Mutating a minibinder against a Uma2 family endonuclease

The target is a Uma2 family endonuclease from Bacteroidota.

Target sequence: METATIQSPPRTMMEVFKSLPEGTLVQLIENNLTMAPAPRPLHQEILNDINFELLKFVKQEQTGTIYTSPIDVYLDDQNIFQPDILFISNDNKGVIRDDGLHGAPDLVIELLSSSTAKYDLHEKKDVYERSGVKEYWIVDPETKEVQGYFLEKGGYGEPVIEKGIIHSRMLDYEFNF

Starting binder sequence: MSPKEEREAREALVKEKRAEIERLKGDPEGKRLLIEAVEQIVGNSPGHTYRQVRKKVMALPDANIQAIALN

Structure prediction before any mutation:
């Protein structure tokens, strides 16, 4: 006979998030449940183009692991994000758990949508910065405009602005998309 | 659906789920938190249609509803 597991009511928004069915595409951003962006064909096309270049390079160089959404990244008790593309260096494999990533990825790429741009440019950037994400790339899939943030001792500096090009400093790899 | 119809449908969804949660017999703190979660999902859903938002809201309270009702 199966023994019943006692279930407690939620006390935090993190606990509410964890009670959601597996595969629910909701993020927790500064303690607010926020629906993840609905994927569009252009978003998927640009994601695939970028991921192809990164995955090919990372596998060739054996420097770490690439993941793409949907995957939960637990950054702190009030922030669980689902970045579009992320890189985990070999030195940072400790964040990889069965239920997602528990800790900051080394590099994150977010593809903008008009509905979510404010989070990527503001709240999520601030959280990535304080969590220790070394490179944060924001890509506009419509224009291919790119903003690259690099973590320095004082935090993120002014972004590098490019179009259709990403040059990762940590990977020492530049590609067009 | 027009922008007015979308807004009205979302408001009705929140009202429906709030009433469902309020009817639960148990844990008032858990009920308030779950109602807040419904409001957050509906309010923080830019670029989503009503159908997409409704799907998430309808999935959100199942496990929490059971936990609240049992305690």
């Amino acid at each position: 006979m199966e023994t019943a597991t006692i279930q407690s009511p939620p006390r935090t928004m993190m606990e509410v998030f964890k009670s959601l069915p597996e595969g629910t595409l909701v993020q927790l951003i500064e303690n607010n449940l926020t629906m993840a962006p609905a994927p569009r064909p252009l978003h998927q096309e640009i994601l695939n183009d970028i991921n192809f270049e990164l995955l090919k390079f990372v596998k060739q160089e054996q420097t770490g692991t690439i993941y793409t959404s949907p995957i939960d990244v637990y950054l702190d008790d009030q922030n669980i994000f689902q970045p579009d593309i992320l890189f985990i260096s070999n030195d940072n494999k400790g964040v990889i758990r069965d239920d997602g990533l528990h800790g900051a990825p080394d590099l994150v790429i977010e593809l903008l949508s008009s509905s979510t741009a404010k989070y990527d440019l503001h709240e999520k950037k601030d959280v990535y910065e304080r969590s220790g994400v070394k490179e944060y790339w924001i890509v506009d899939p419509e224009t291919k405009e790119v903003q690259g943030y690099f973590l320095e001792k004082g935090g993120y500096g002014e972004p590098v602005i490019e179009k259709g090009i990403i040059h990762s400093r940590m990977l020492d790899y530049e590609f067009n998309f | 659906m027009s922008p007015k119809e979308e807004r009205e449908a979302r408001e009705a969804l929140v009202k429906e789920k709030r009433a469902e949660i309020e009817r639960l017999k148990g844990d008032p703190e858990g009920k308030r938190l779950l109602i807040e979660a419904v409001e957050q999902i509906v309010g923080n859903s830019p670029g989503h249609t009503y159908r997409q938002v409704r799907k998430k809201v309808m999935a959100l309270p199942d496990a929490n509803i059971q936990a609240i009702a049992l305690n």

All structures and changes in binding here are computed predictions, not measurements.

Is there any binding benefit from the binder mutations I41R/K56L/I68V?

Prediction: None. They are a large liability, and the starting design remains the running best. Binder Ile41 normally lies against target Val26, Leu33 and Met35, a greasy patch that probably suits a charged arginine poorly. The mutant cannot be placed reliably on the target, so the share of each mutation is unknown.

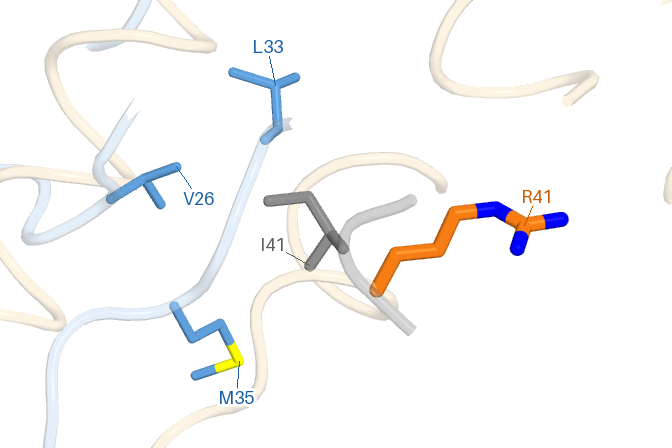
I41R overlaid on the earlier pose, with the old side chain gray, the new one orange, and target Val26, Leu33 and Met35 blue. Here and below, any dashes link polar atoms that lie close in one sampled model; the text counts only contacts that most of the models share.

Does the Q40R/G47R/N71S mutant lose affinity for the target?

Prediction: Yes, a great deal, and no dependable complex emerges. Binder Gln40 hydrogen bonds to target Asn32 and the backbone of target Leu33, a geometry that the longer arginine may not reproduce. Replacing the flexible Gly47 could also strain its binder loop.

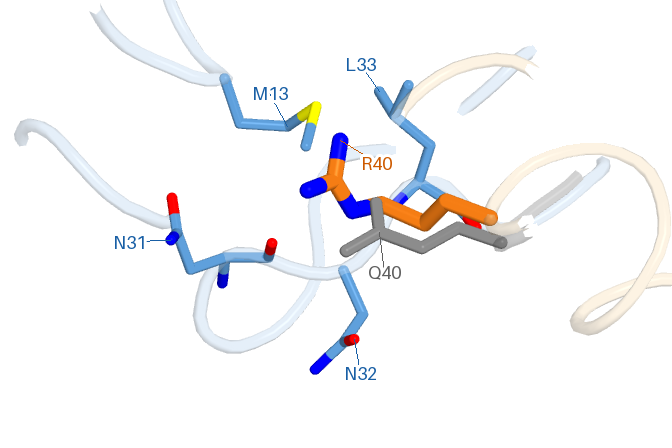
Q40R overlaid on the earlier pose, with target Met13, Asn31, Asn32 and Leu33.

Compare the P46K/K56V mutant with the running best: which binds more tightly?

Prediction: The mutant, by far, and it becomes the running best. In binder helix 3, Lys56 rested on target Met35, while Val56 also meets target Thr24 and Val26. A compact nonpolar side chain plausibly fits this surface better. In the binder loop, Pro46 lay against target Ser115, which Lys46 only grazes. Binder Leu34 also gains contact with target Pro10 and Val16. Neither mutation can be credited alone.

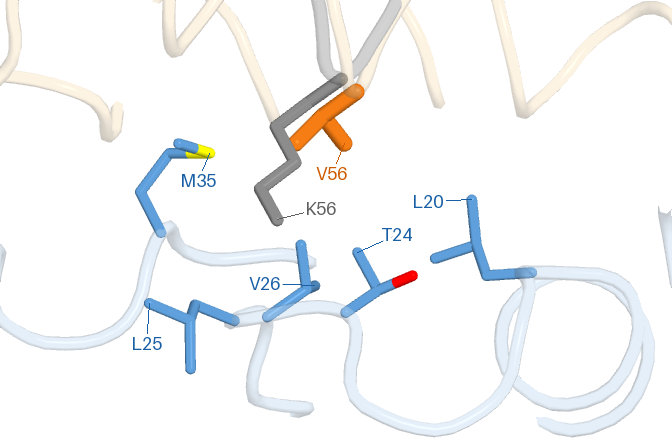
K56V with target Leu20, Thr24, Val26 and Met35.

Might the D27V/H48R/V56I mutant be expected to bind more poorly?

Prediction: Yes, much poorer binding is expected. Binder His48 lies along target Met35, Pro37 and Ala38 and hydrogen bonds to the backbone there. Arg48 gives this up and approaches target Lys118, whose like charge may repel it. The binder shifts, and its positions 27 and 29 lose their salt bridges to target Arg11, although its Ile56 still reaches target Val26 and Met35.

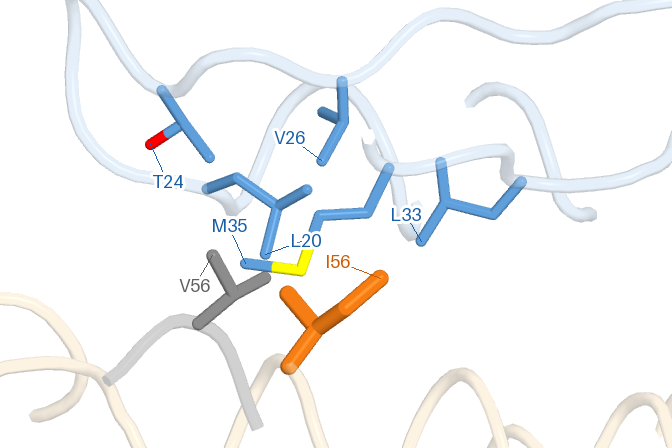
V56I with target Thr24, Val26, Leu33 and Met35.

Is there any binding penalty from D27N/E29G?

Prediction: None, and no bonus either, so the running best stands. Binder Asn27 keeps the contact with target Pro9, but neither it nor Gly29 can form a salt bridge with target Arg11. These charge pairs seem to add little, as often happens where water competes for them.

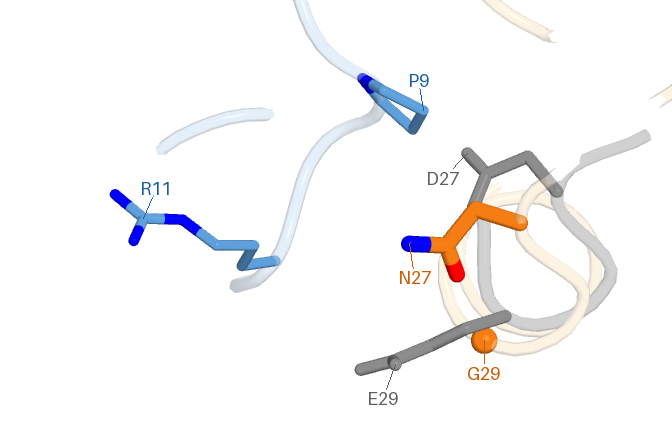
D27N/E29G with target Pro9 and Arg11.

Does A37M/Q52I bring any binding benefit?

Prediction: None. The pair is a severe liability, leaving no trustworthy bound structure. Ala37 in binder helix 2 sits against target Met13, where a longer side chain may crowd the fit. Binder Gln52 only brushes the target, though its replacement could also matter.

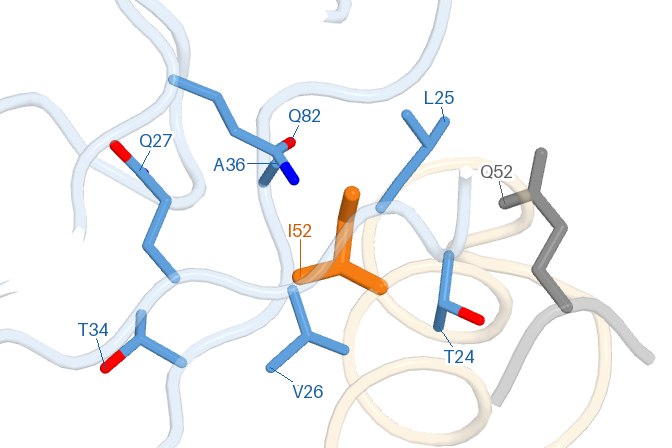
Q52I overlaid on the earlier pose, with target Thr24, Val26, Thr34 and Ala36.

Does the H48Y/Q52F/N64M mutant lose affinity?

Prediction: Yes, affinity is lost. Binder Tyr48 keeps much of the histidine's packing, and binder Phe52 settles against target Met35. However, binder Met64 lacks the asparagine's hydrogen bond to target Ser19, binder Val56 leaves target Val26, and binder Leu34 leaves target Pro10 and Val16. The added aromatic bulk may unsettle packing elsewhere.

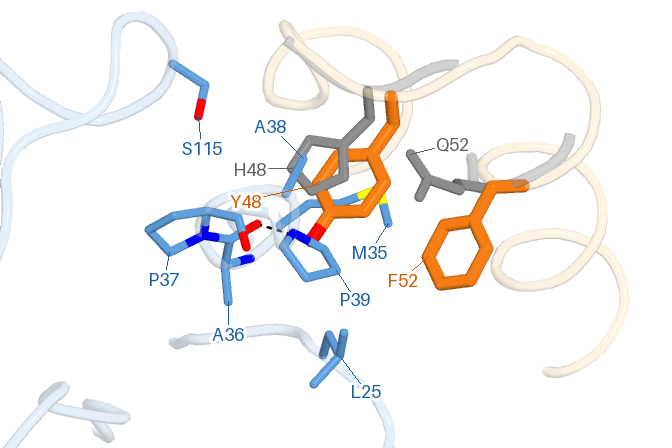
H48Y/Q52F with target Met35, Ala36, Pro37 and Ala38.

Which binds more tightly, the Q40E/N44E mutant or the running best?

Prediction: The running best, by a wide margin. Binder Gln40 and Asn44 hydrogen bond to the backbone of target Leu33, and to target Asn32 and Tyr119 respectively. An amide can donate hydrogen bonds, whereas a charged glutamate side chain only accepts them. That may explain why the mutant finds no clear binding position.

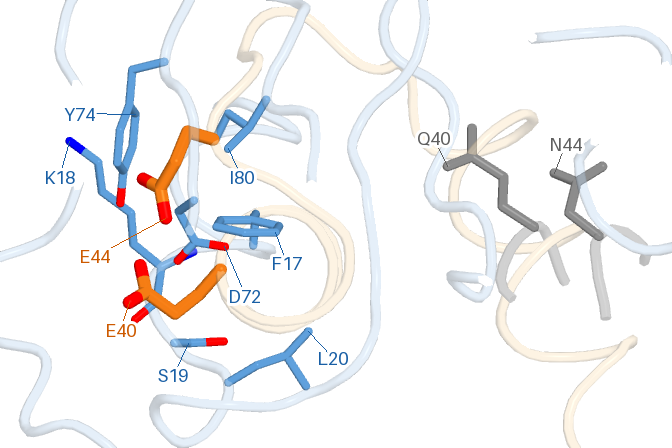
Q40E/N44E overlaid on the earlier pose, with target Phe17, Lys18, Asp72 and Tyr74.

Should we expect A37F/H48L/L60A to weaken binding?

Prediction: Yes, greatly, and the mutant's placement is uncertain. Binder Phe37 puts a large ring where alanine met target Met13. Binder Leu48 has no polar side chain to offer the target backbone, and binder Ala60 may be too short to reach target Leu20 as leucine did. Any of these could contribute.

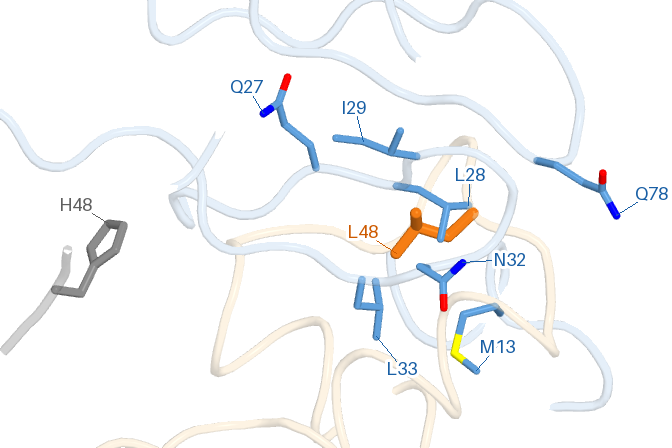
H48L overlaid on the earlier pose, with target Gln27, Leu28, Ile29 and Asn32.

Does L33E/H48V carry any binding penalty?

Prediction: Yes, a heavy one. Binder Leu33 nestles against the target from Pro10 through Met13 and at Val16, where burying a glutamate would probably be costly. Valine also cannot make the side-chain hydrogen bonds available to binder His48. With no reliable mutant complex, both explanations rest on the old contacts.

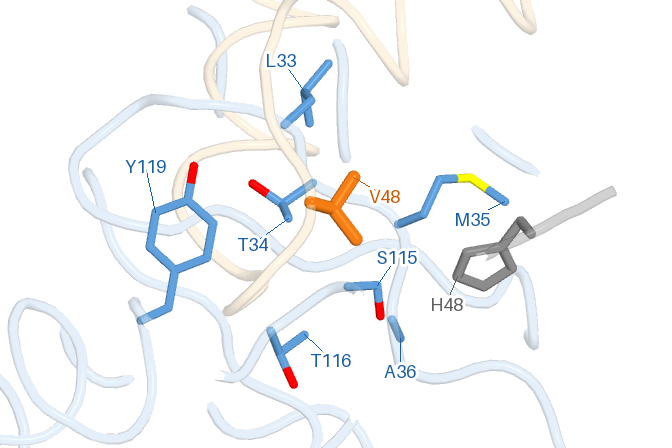
H48V overlaid on the earlier pose, with target Met35, Ala36, Ser115 and Tyr119.

Is there any binding benefit from S45F/N71M?

Prediction: None. This mutant is far weaker. Ser45 in the binder loop fits against target Met35, which the much larger Phe45 only skims. Binder Met71 touches target Pro9 just as asparagine did. The loop may need a small residue, but the contacts do not explain so large a loss.

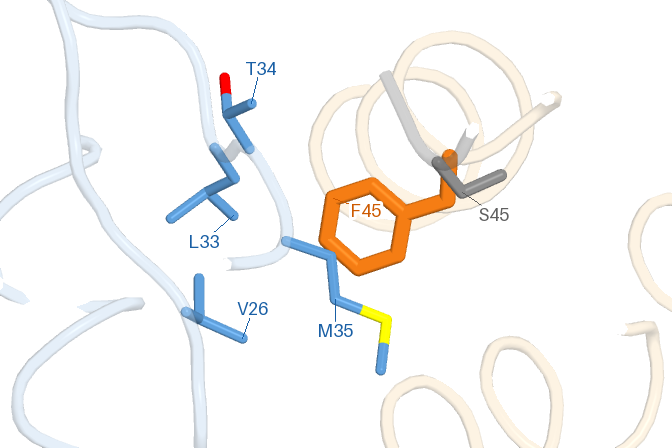
S45F with target Val26, Leu33, Thr34 and Met35.

Does the V56L/N64Q mutant lose affinity for the target?

Prediction: Yes, it does. Binder Leu56 retains the valine's partners and adds target Leu20, while binder Gln64 still touches target Pro10 and hydrogen bonds to target Ser19. The contacts offer no clear cause, a reminder that touching more of the target need not mean fitting it better.

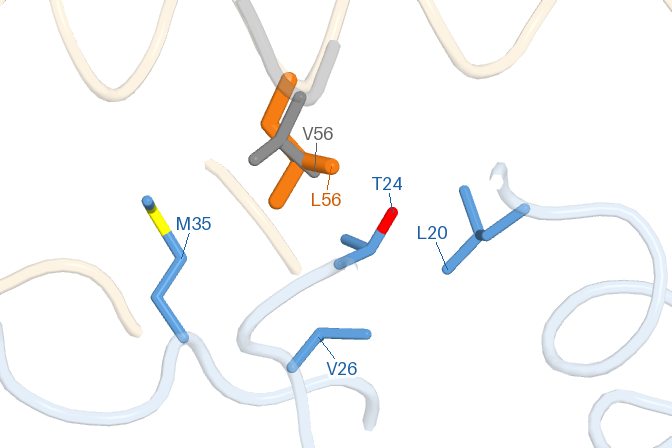
V56L with target Leu20, Thr24, Val26 and Met35.

Compare V53I/A63E with the running best: which binds more tightly?

Prediction: Neither. They look equivalent, and the running best is kept. Binder Ile53 makes fuller contact with target Met35 than valine did, while binder Glu63 has no lasting partner where alanine had only glancing ones. Binder Asn64 lets go of target Pro10 and Ser19, so those contacts are either dispensable or offset here.

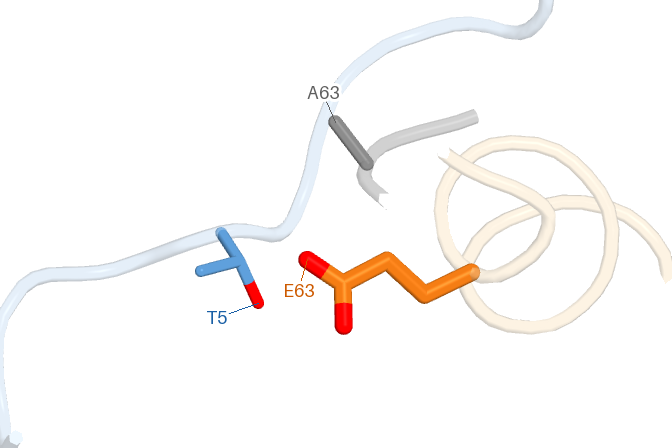
A63E with target Thr5, the old binder overlaid on the new pose.

Might the G30A/V56F/I68N mutant bind more poorly?

Prediction: Yes, poorer binding is expected. Binder Phe56 adds target Leu25 to the valine's partners, binder Ala30 meets target Pro9, and binder position 68 stays at the fringe. Meanwhile, binder Glu29 leaves target Arg11 and binder Asn64 leaves target Pro10. Similar losses were tolerated earlier, so extra bulk or the newly polar position 68 seems a likelier cause.

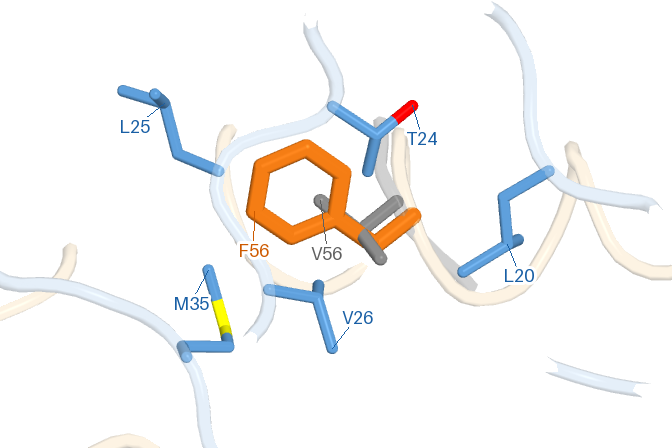
V56F with target Thr24, Leu25, Val26 and Met35.

Is there any binding penalty from D27A/V56I/A67V?

Prediction: Yes, a large one, with no convincing bound arrangement. Removing the charge of binder Asp27 was tolerated before, which points tentatively toward size. Isoleucine enlarges the side chain facing target Val26 and Met35, and valine adds branching where binder Ala67 lies against target Ser8 and Pro9.

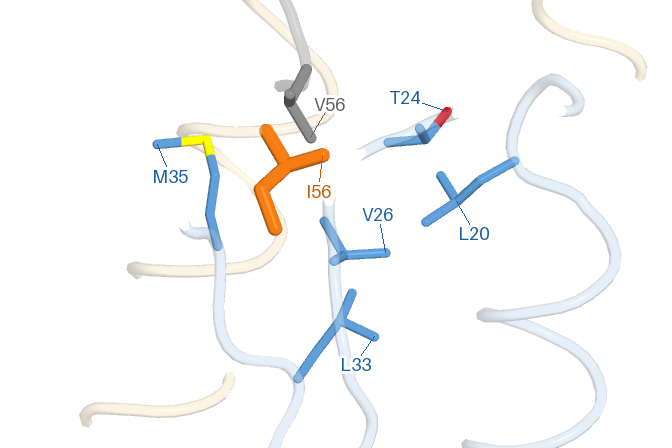
V56I with target Leu20, Thr24, Val26 and Met35.

Does L33I/P61L/N71Q bring any binding benefit?

Prediction: Yes, a large benefit, and this mutant becomes the running best. Binder Ile33 keeps target Pro10 and Arg11 but releases Thr12, Met13 and Val16. Binder Gln71 stays against target Pro9. Elsewhere, binder Gln40, Ile41 and Ala63 gain packing with target Met13, Val26 and Ser19 respectively, while binder Leu34 and Ala59 lose contacts. Binder position 61 has no stable target contact before or after, but removing a proline may steady helix 3. The gain could reflect a better seated binder, and it belongs to the mutations together.

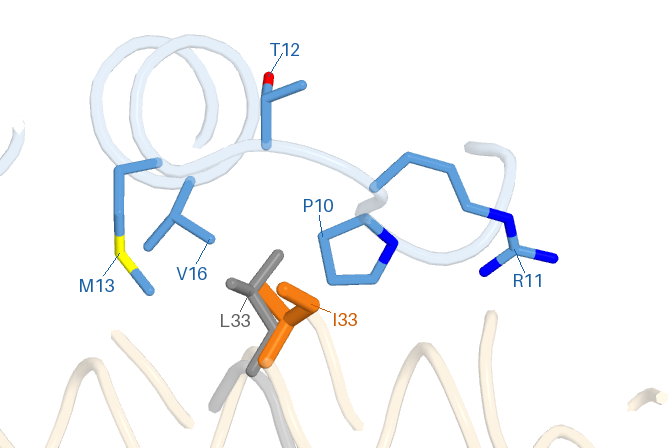
L33I with target Pro10, Arg11, Thr12, Met13 and Val16.

Does the G30L/Q40T/N64L mutant lose affinity?

Prediction: Yes, a great deal. Binder Thr40 touches target Asn32 and Leu33 but lacks the glutamine's hydrogen bonds to them and to target Asn31. Binder Leu64 trades the hydrogen bond to target Ser19 for contact with target Val16. Binder Leu30 presses on target Pro9 through Arg11, which glycine only grazed, as binder Asp27 and Glu29 lose contacts there. The new packing apparently cannot repay these losses.

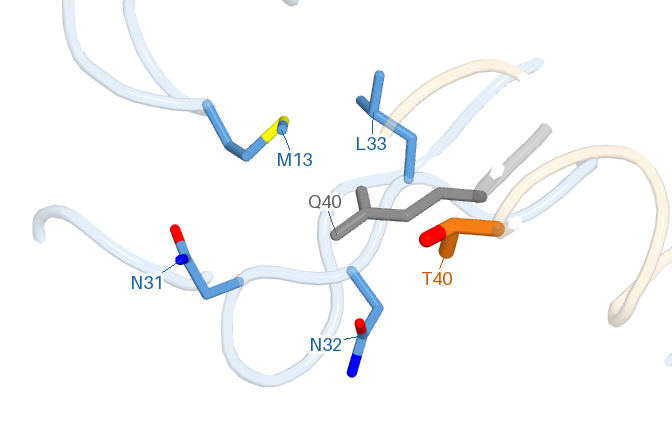
Q40T with target Met13, Asn31, Asn32 and Leu33.

Which binds more tightly, the A37M/Q40M mutant or the running best?

Prediction: The running best, by far. Binder Met37 reaches beyond target Met13 to Val16 and Leu33, while binder Ile68 loses target Pro10. Binder Met40 still lies against target Met13 and Asn32, but makes none of the glutamine's hydrogen bonds. This suggests that the amide matters, although crowding at position 37 may contribute.

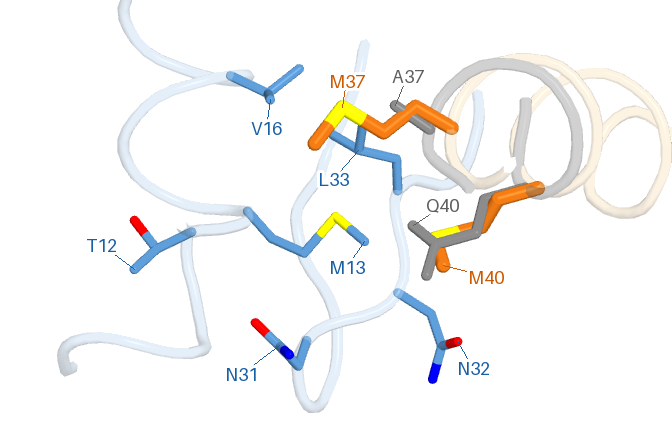
A37M/Q40M with target Met13, Val16, Asn32 and Leu33.

The best design overall carries L33I/P46K/K56V/P61L/N71Q and is predicted to bind far better than the starting design, with a confidently modelled interface.

Final binder sequence: MSPKEEREAREALVKEKRAEIERLKGDPEGKRILIEAVEQIVGNSKGHTYRQVRKVVMALLDANIQAIALQ

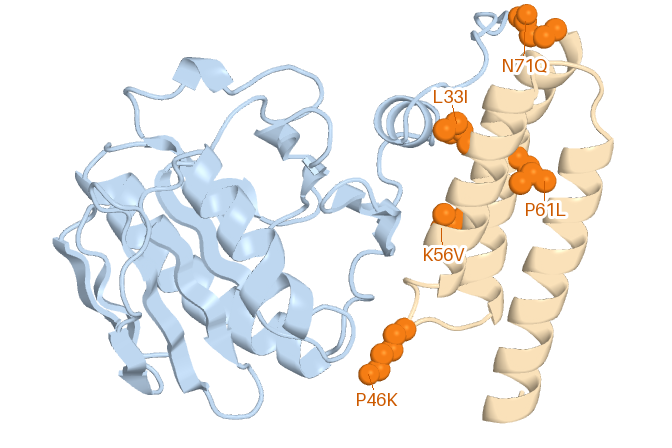
The final complex, with the target pale blue, the binder pale orange, and side chains that differ from the start as orange spheres.

The predictions favor a binder that covers the target's nonpolar Val26, Leu33 and Met35 while hydrogen bonding along the neighboring backbone. Binder Ile41, Val53 and Val56 supply the packing, and binder Gln40, Asn44 and His48 supply the hydrogen bonds. Every mutant that replaces one of those polar residues, or enlarges Val56, is predicted to bind worse, although no mutation is tested alone.

Toward the target's N-terminus, the predictions favor nonpolar Ile33 on the binder against target Pro10 and Arg11, in combination with Leu61 in binder helix 3 and binder Gln71 beside target Pro9. They also favor small residues at binder positions 37, 45 and 67, while the salt bridges to target Arg11 appear optional. They argue against charges on nonpolar patches, extra bulk where small residues already fit, and exchanging hydrogen bonds to the target backbone for more hydrophobic contact.